# Nanobody design against a Lutibacter GLPGLI family protein

An arginine on a loop of the target, a GLPGLI family protein from Lutibacter, lies against CDR1 of the starting nanobody. Much of the surrounding site is hydrophobic, with charged residues scattered among its helices, strands and loops. All structures and binding effects here come from calculation, not experiment.

Target sequence (possibly a single domain): MRYLKTLLLISIVLITFISQSTYSQNINGQIVYSAEFNMDNSKSLSMDSDKLLYILSFSSNESIFKKQDVLVNENDKKLGLVTIFAGNGIFYSNVKANERINQKEYYGELFLVDYPLIKWELTQEEKIIGKYSCLKATAVKYFKNRKGITKEREVVAWYTTEIPVNFGPKEYDNLPGLILELQEGNLTFSALKIELNLDSLVINKPIEGKKVSSEEYENIVKKLTQDFMKKHQNN

Starting nanobody: QVQLQESGGGLVQAGGSLRLSCAASGSISDFPVLGWYRQAPGKQRELVAVIYLIKTSYADSVKGRFTISRDNAKNTVYLQMDSLRPEDTAVYYCNAADALHYEDSYWGQGTQVTVSS

The predicted pose of the binder on its target:
């Protein structure tokens, strides 16, 4: 008797997924996010140039995420906390080809970094963002600090199944809906504008740079940072 | 645990200059992100100047007047402030941060700068 109730629930969920999958196969669009850096999780650290715009362009199978100011040379020269921690890199995802690439620069060298699939914990917590009903998901990212100690960073995403694509800011994808708000430590992305059904949408996979895994990239960055700091210690 | 201590603040007339120093109890070469911030009365703390590795950047309000620098051998970050204006009056803080994880960062206690007209 216990397994019969479970089988009925599984059947209902499967029917729902089939219906939703049929409606979602041809979705494309763009979403503009504002990015903000918060020192204490309750207030923005104020600097006029520290609020930047990022664009996610997506189709059913592909997405590209980049800073809007990449198209404006003057803003590329400005260094702020959002730029340091959100970056000027390009994130590309192709669900069908199982590709997740972050093209980014460090110390004058360009890399194509494979990034791993995010393991989300889905919750039932809800809120409204704009006209969209959103659900909360959480993840934990692990990193090693400069002393080699493993640290954790909580990631919180609010996504809407009303736009049933698997994409979001940066490496944050693999939810059953478009991410409208993402908090990664002190960095927050918030949806400003969503446009769907764009006929002129073009998504170009980034191809320039040294191909590395995420782990290889972190080791390279650590090594280059250490060498740079040792070289400048005697100035 | 790193401790930062600012010094060099004080009262100065408009058009004058000050040099702030931020001395660290640990090596500042461990922190690729070094910054000066300020907080005027009733306002939120704002970024004034930042060094990220070899790159520097400044708030628009101070660009051309302020210069951030570091001396790793002396374990010190500096803010040279020239052509001071009354609106530069604030408590100035230094911060040292890891490049990937701001959670590994430290603040100084602050030094008061007062610019009289």
């Amino acid at each position: 008797m216990r397994y019969l109730k479970t089988l009925l629930l599984i059947s209902i969920v499967l029917i729902t997924f089939i219906s939703q999958s049929t409606y979602s196969q041809n979705i494309n669009g763009q979403i503009v996010y504002s990015a903000e850096f918060n020192m204490d999780n309750s207030k923005s650290l104020s600097m006029d140039s520290d609020k930047l715009l990022y664009i996610l362009s997506f189709s059913s199978n592909e997405s590209i995420f980049k800073k809007q100011d990449v198209l404006v040379n003057e803003n590329d020269k400005k260094l702020g906390l959002v730029t340091i921690f959100a970056g000027n890199g390009i994130f590309y995802s192709n669900v069908k080809a199982n590709e997740r690439i972050n093209q980014k620069e460090y110390y004058g060298e360009l890399f194509l970094v494979d990034y791993p699939l995010i393991k989300w914990e889905l919750t039932q917590e809800e809120k409204i963002i704009g006209k969209y009903s959103c659900l909360k998901a959480t993840a934990v990212k692990y990193f090693k600090n400069r002393k080699g100690i493993t640290k954790e960073r909580e990631v919180v995403a609010w996504y809407t199944t009303e736009i049933p694509v698997n994409f979001g800011p940066k490496e944050y994808d693999n939810l059953p809906g478009l991410i409208l708000e993402l908090q990664e430590g002190n960095l927050t992305f918030s949806a400003l504008k969503i446009e769907l059904n764009l006929d002129s949408l073009v998504i170009n996979k980034p191809i320039e740079g040294k191909k590395v895994s995420s782990e290889e990239y972190e080791n390279i960055v650590k090594k280059l940072t250490q060498d740079f700091m040792k070289k400048h210690q005697n100035n | 645990q790193v401790q930062l201590q600012e010094s060099g603040g004080g009262l100065v007339q408009a058009g004058g200059s000050l040099r702030l120093s931020c001395a660290a109890s640990g090596s500042i070469s461990d922190f690729p992100v070094l910054g000066w911030y300020r907080q005027a009365p009733g306002k939120q703390r704002e970024l004034v100047a930042v060094i990220y590795l070899i790159k520097t950047s400044y708030a628009d309000s101070v660009k051309g007047r302020f210069t951030i620098s570091r001396d790793n051998a002396k374990n010190t970050v500096y803010l040279q402030m020239d052509s001071l204006r009354p609106e530069d009056t604030a408590v100035y803080y230094c911060n040292a941060a890891d490049a990937l994880h701001y959670e590994d960062s430290y603040w100084g206690q602050g030094t008061q700068v007062t610019v009289s007209s």

Numbering is sequential along each chain, with no antibody scheme. Replacements are always in the nanobody, and each variant is compared with the parent sequence, the best design up to that point.

Variant 1. Ser27Leu with Ile54Leu comes out level in the prediction and is not kept. In CDR1, neither serine nor leucine at 27 makes a lasting contact. In CDR2, Leu54 retains target Phe228 and also reaches target His232 and Asn235, with no net benefit.

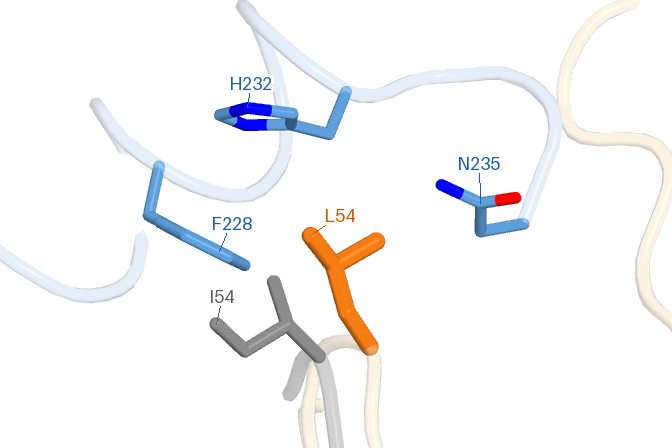
Ile54Leu beside target Phe228, His232 and Asn235, with the old side chain gray, the new one orange and target residues blue, as in all close-ups. In every panel, a dashed line is a polar contact in that particular model; the text counts only contacts that most of the models share.

Variant 2. Ser29Ile with Tyr52His makes no clear difference to the prediction, so the parent sequence stands. Ile29 in CDR1 rests against target Met229, which serine only grazes. His52 in CDR2 keeps the tyrosine's contacts with target Leu79 and Ile84, and its backbone gains a hydrogen bond to target Tyr107.

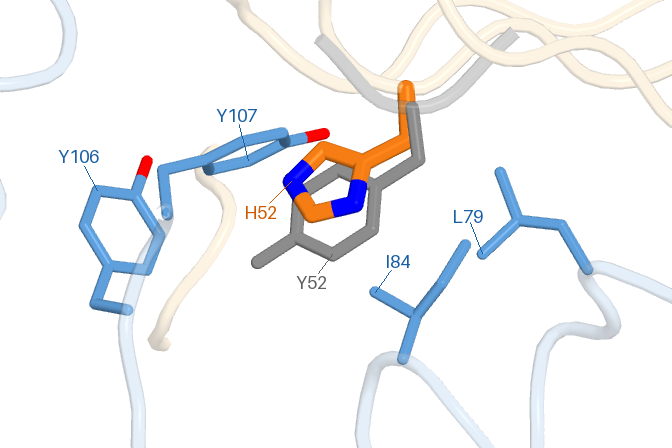
Tyr52His with target Leu79, Ile84, Tyr106 and Tyr107.

Variant 3. Phe31Leu comes out ahead in the prediction and becomes the parent sequence. Both side chains lie against target Arg146, so the direct contact does not explain the gain. The smaller leucine may let CDR1 settle differently: the backbone of nanobody Ser27 now hydrogen-bonds to that arginine. Elsewhere, framework Asn72 gains a hydrogen bond to the backbone of target Met229.

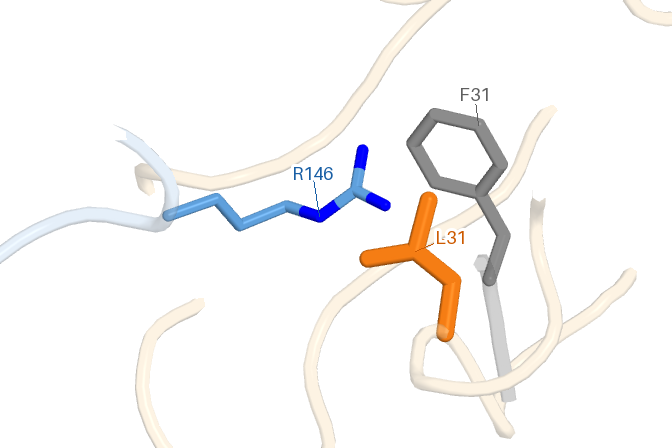
Phe31Leu next to target Arg146.

Variant 4. Tyr58Phe with Leu100Ile falls behind in the prediction and is dropped. Position 58 in CDR2 loses a marginal contact with target Lys78. In CDR3, Ile100 meets the same helical target residues as leucine: Tyr217, Glu218 and Val221. These small differences do not show which replacement is responsible.

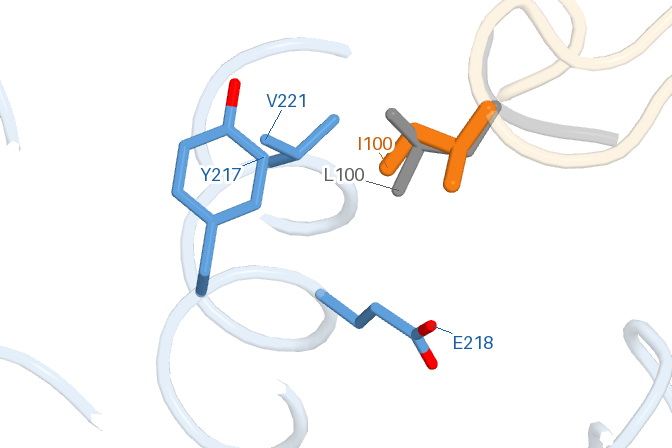
Leu100Ile against target Tyr217, Glu218 and Val221.

Variant 5. Tyr52His alone ties with the parent sequence in the prediction and is not kept. The smaller ring holds target Leu79 but loses target Ile84 and Tyr106, and the salt bridge from framework Asp60 to target Lys78 disappears. A new hydrogen bond from nanobody Tyr102 to the backbone of target Asn186 may partly compensate.

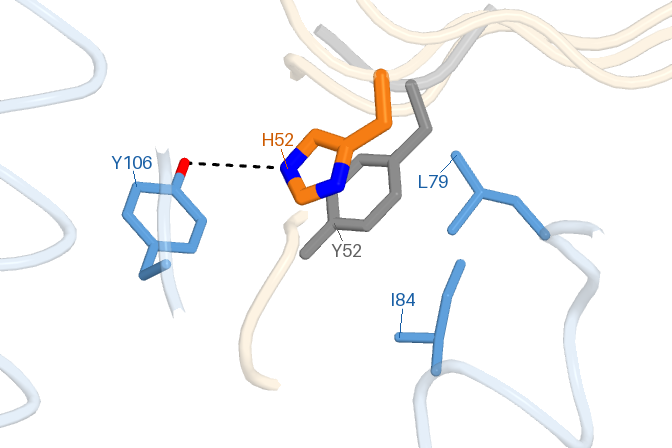
Tyr52His with target Leu79, Ile84 and Tyr106.

Variant 6. Asp30Glu comes out behind in the prediction and is discarded. This CDR1 position keeps its salt bridge to target Arg146, and the longer side chain adds a hydrogen bond to target Gln226. However, the hydrogen bonds that nanobody Ser27 and Asn72 gained in variant 3 are lost, suggesting that the extra length disturbs the surrounding fit.

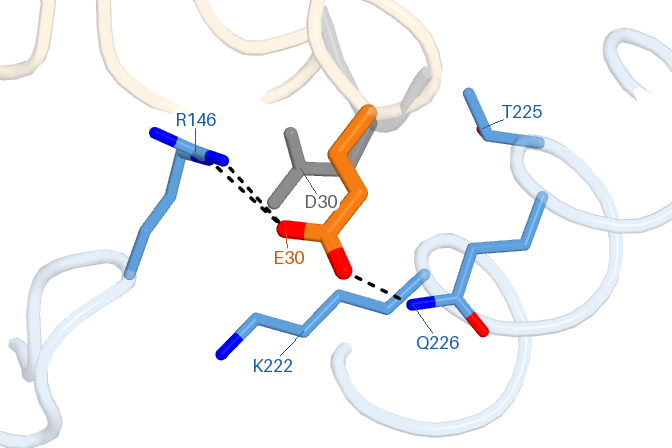
Asp30Glu among target Arg146, Lys222, Thr225 and Gln226.

Variant 7. Ser29Ile with Val50Ile moves ahead in the prediction, and both enter the parent sequence. Where serine touches only target Met229, Ile29 also covers target Gln226 and Lys230. In CDR2, Ile50 keeps the valine's contact with target Leu79 and extends to target Leu81. Both plausibly bury more nonpolar surface, but their shares cannot be separated.

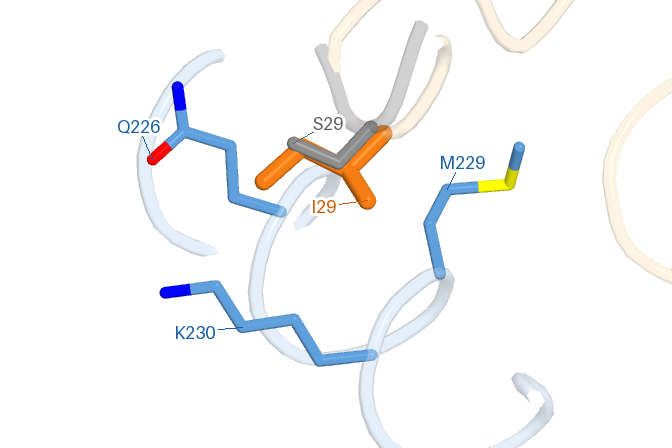
Ser29Ile against target Gln226, Met229 and Lys230.

Variant 8. With Tyr52His and Asp98Gly, the design comes out ahead in the prediction, and both are carried forward. His52 keeps target Leu79 and gives up target Ile84. In CDR3, position 98 only brushes target Phe85 before and after, but nanobody Leu100 gains target Lys222 and nanobody Tyr102 gains target Leu81. Since histidine alone was neutral in an earlier parent sequence, glycine may help by freeing the loop or removing a charge near a hydrophobic surface, though it is never tested alone.

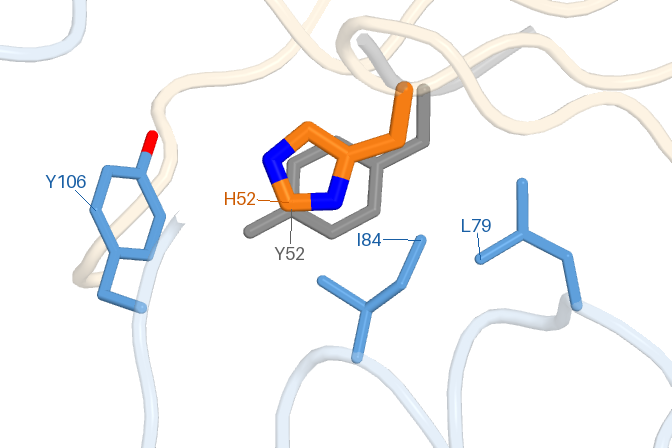
Tyr52His beside target Leu79, Ile84 and Tyr106.

Variant 9. Ile29Asp with Tyr106Arg trails in the prediction and is not kept. Asp29 retains target Met229 but loses the isoleucine's reach to target Gln226 and Lys230. In CDR3, a tyrosine lying against target Arg146 gives way to a like charge close to it. Lost packing and repulsion could each contribute.

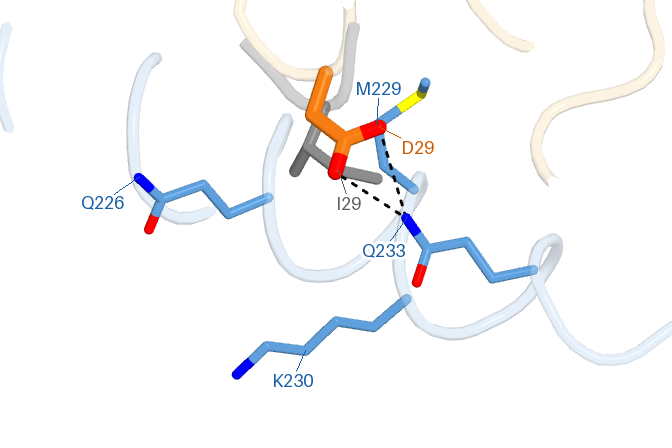
Ile29Asp near target Gln226, Met229, Lys230 and Gln233.

Variant 10. Leu31Ile with Tyr102Thr comes out far behind in the prediction and is dropped. Ile31 still meets target Arg146. Tyr102 in CDR3 sits among target Phe37, Leu81, Phe85 and Asn186, whereas threonine loses them all and only skims target Arg153. The nanobody shifts on the target, and its Pro32 leaves target Thr225 and Met229. Emptying the largely hydrophobic pocket is the likelier cause, although the replacements are not tested separately.

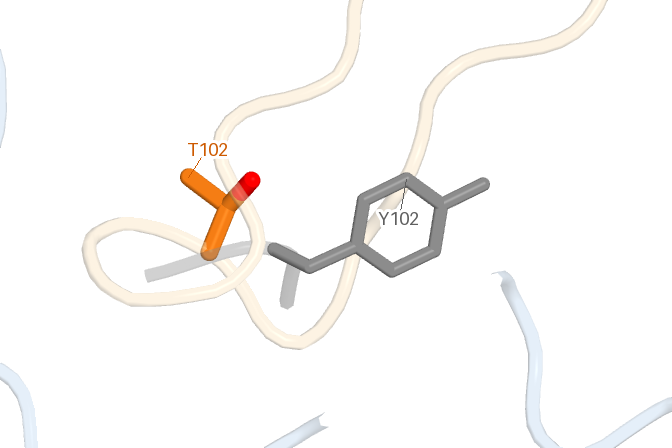
Tyr102Thr, with the old binder laid onto the new pose and no target residue near enough to draw.

Variant 11. Ile29Pro with Tyr106Ile lands behind in the prediction, leaving the parent sequence unchanged. Proline trades the isoleucine's contacts with target Gln226, Met229 and Lys230 for faint ones along the same helix, and may also constrain CDR1. Ile106 loses the tyrosine's contact with target Arg146 and finds no stable partner.

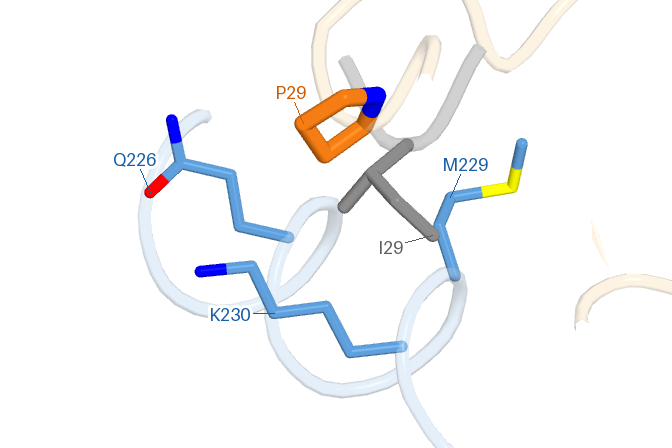
Ile29Pro beside target Gln226, Met229 and Lys230.

Variant 12. Asp30Asn with Leu53Ile draws level in the prediction and is not adopted. Asn30 exchanges the salt bridge to target Arg146 for a hydrogen bond to target Gln226. In CDR2, Ile53 keeps target Tyr107 and Phe228, leaves target Tyr106, and picks up target Thr225 and Met229. Gains and losses may cancel, but the salt bridge appears dispensable here.

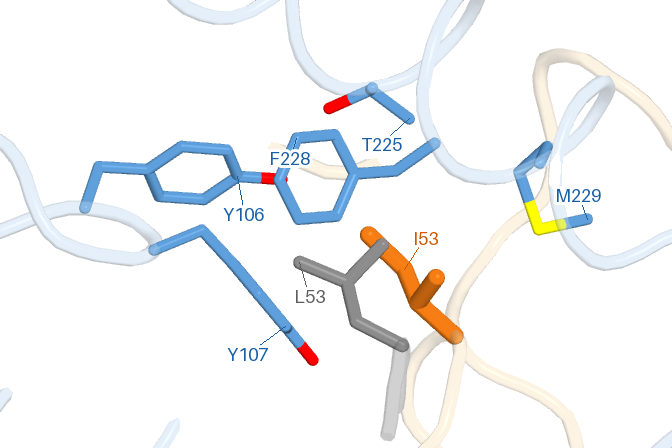
Leu53Ile among target Tyr106, Tyr107, Thr225, Phe228 and Met229.

Variant 13. Tyr102Trp with Glu103Asp leaves the prediction about even, and neither is kept. Tryptophan preserves the tyrosine's pocket contacts and adds target Met39. Next to it in CDR3, the shorter Asp103 still touches target Phe143 and forms the salt bridge to target Arg153. The pocket seems to accept either large aromatic, and the arginine either acid.

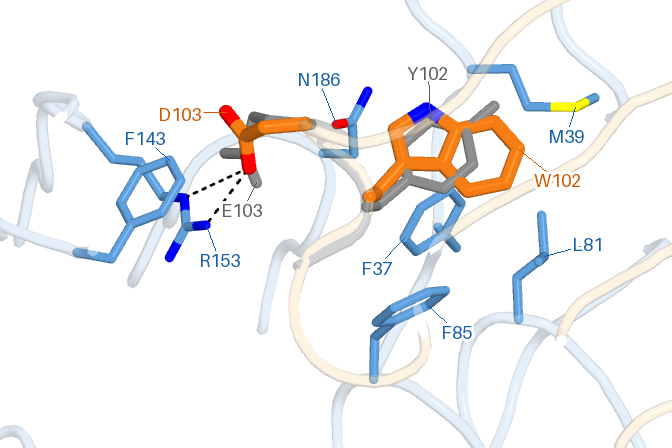
Tyr102Trp and Glu103Asp with target Phe37, Met39, Leu81, Phe85, Phe143, Arg153 and Asn186.

Variant 14. Tyr106Glu comes out level in the prediction and is not kept. Despite its opposite charge, glutamate makes only glancing contact with target Arg146 and forms no salt bridge. The tyrosine's packing there thus seems expendable, which hints that lost packing at 106 is not the main cost in variants 9 and 11.

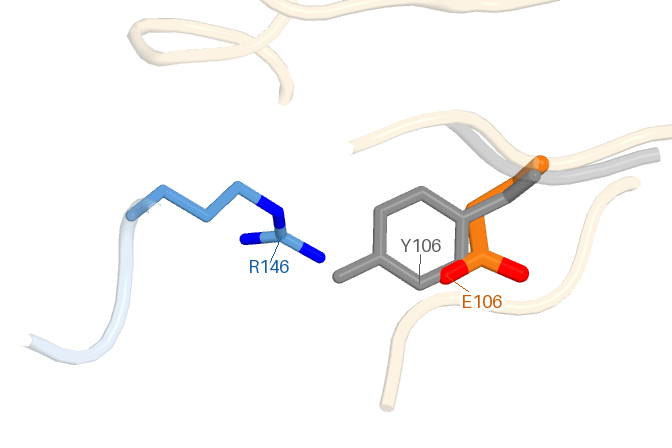
Tyr106Glu near target Arg146.

Variant 15. Leu100Trp falls far behind in the prediction and is discarded. Leucine fits against target Glu218, Val221 and Lys222, while tryptophan lies against target Tyr217 and Glu218 and loses the valine and lysine. Nanobody Ala99 also loses target Tyr106, and nanobody Tyr102 loses target Leu81. The bulky ring probably cannot take the leucine's place and unsettles neighboring CDR3 residues.

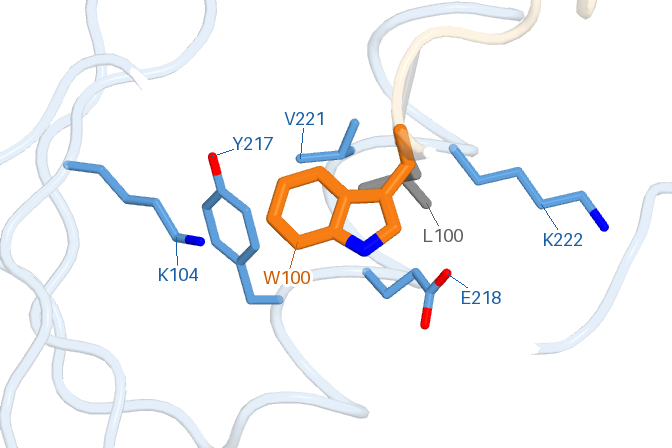
Leu100Trp with target Lys104, Tyr217, Glu218, Val221 and Lys222.

The best design is variant 8, carrying Ser29Ile, Phe31Leu, Val50Ile, Tyr52His and Asp98Gly. It comes out far ahead of the starting nanobody in the prediction, with a confidently modelled interface.

Final nanobody: QVQLQESGGGLVQAGGSLRLSCAASGSIIDLPVLGWYRQAPGKQRELVAIIHLIKTSYADSVKGRFTISRDNAKNTVYLQMDSLRPEDTAVYYCNAAGALHYEDSYWGQGTQVTVSS

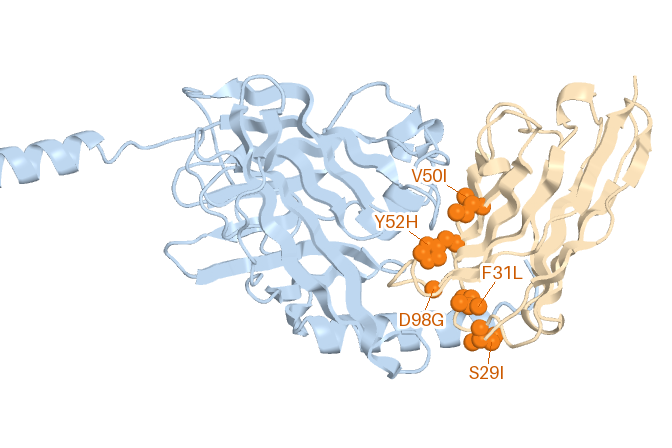
The final complex, with the target pale blue, the nanobody pale orange and side chains that differ from the start as orange spheres.

For this target, the predictions favor a CDR3 with a large aromatic at 102 in the pocket around target Phe37, Leu81 and Phe85, and leucine at 100 against target Val221. Either acid at 103 can pair with target Arg153, and glycine at 98 may help the loop settle. In CDR1 they favor leucine over phenylalanine at 31 beside target Arg146, and probably isoleucine at 29 against target Met229. The best design also has aliphatic CDR2 residues at 50 against target Leu79 and at 53 and 54 against target Phe228, while 52 tolerates tyrosine or histidine.

The predictions argue against tryptophan at 100 and glutamate at 30. On the evidence of paired replacements only, they also disfavor a small residue at 102, aspartate or proline at 29, and a positive charge at 106 facing target Arg146.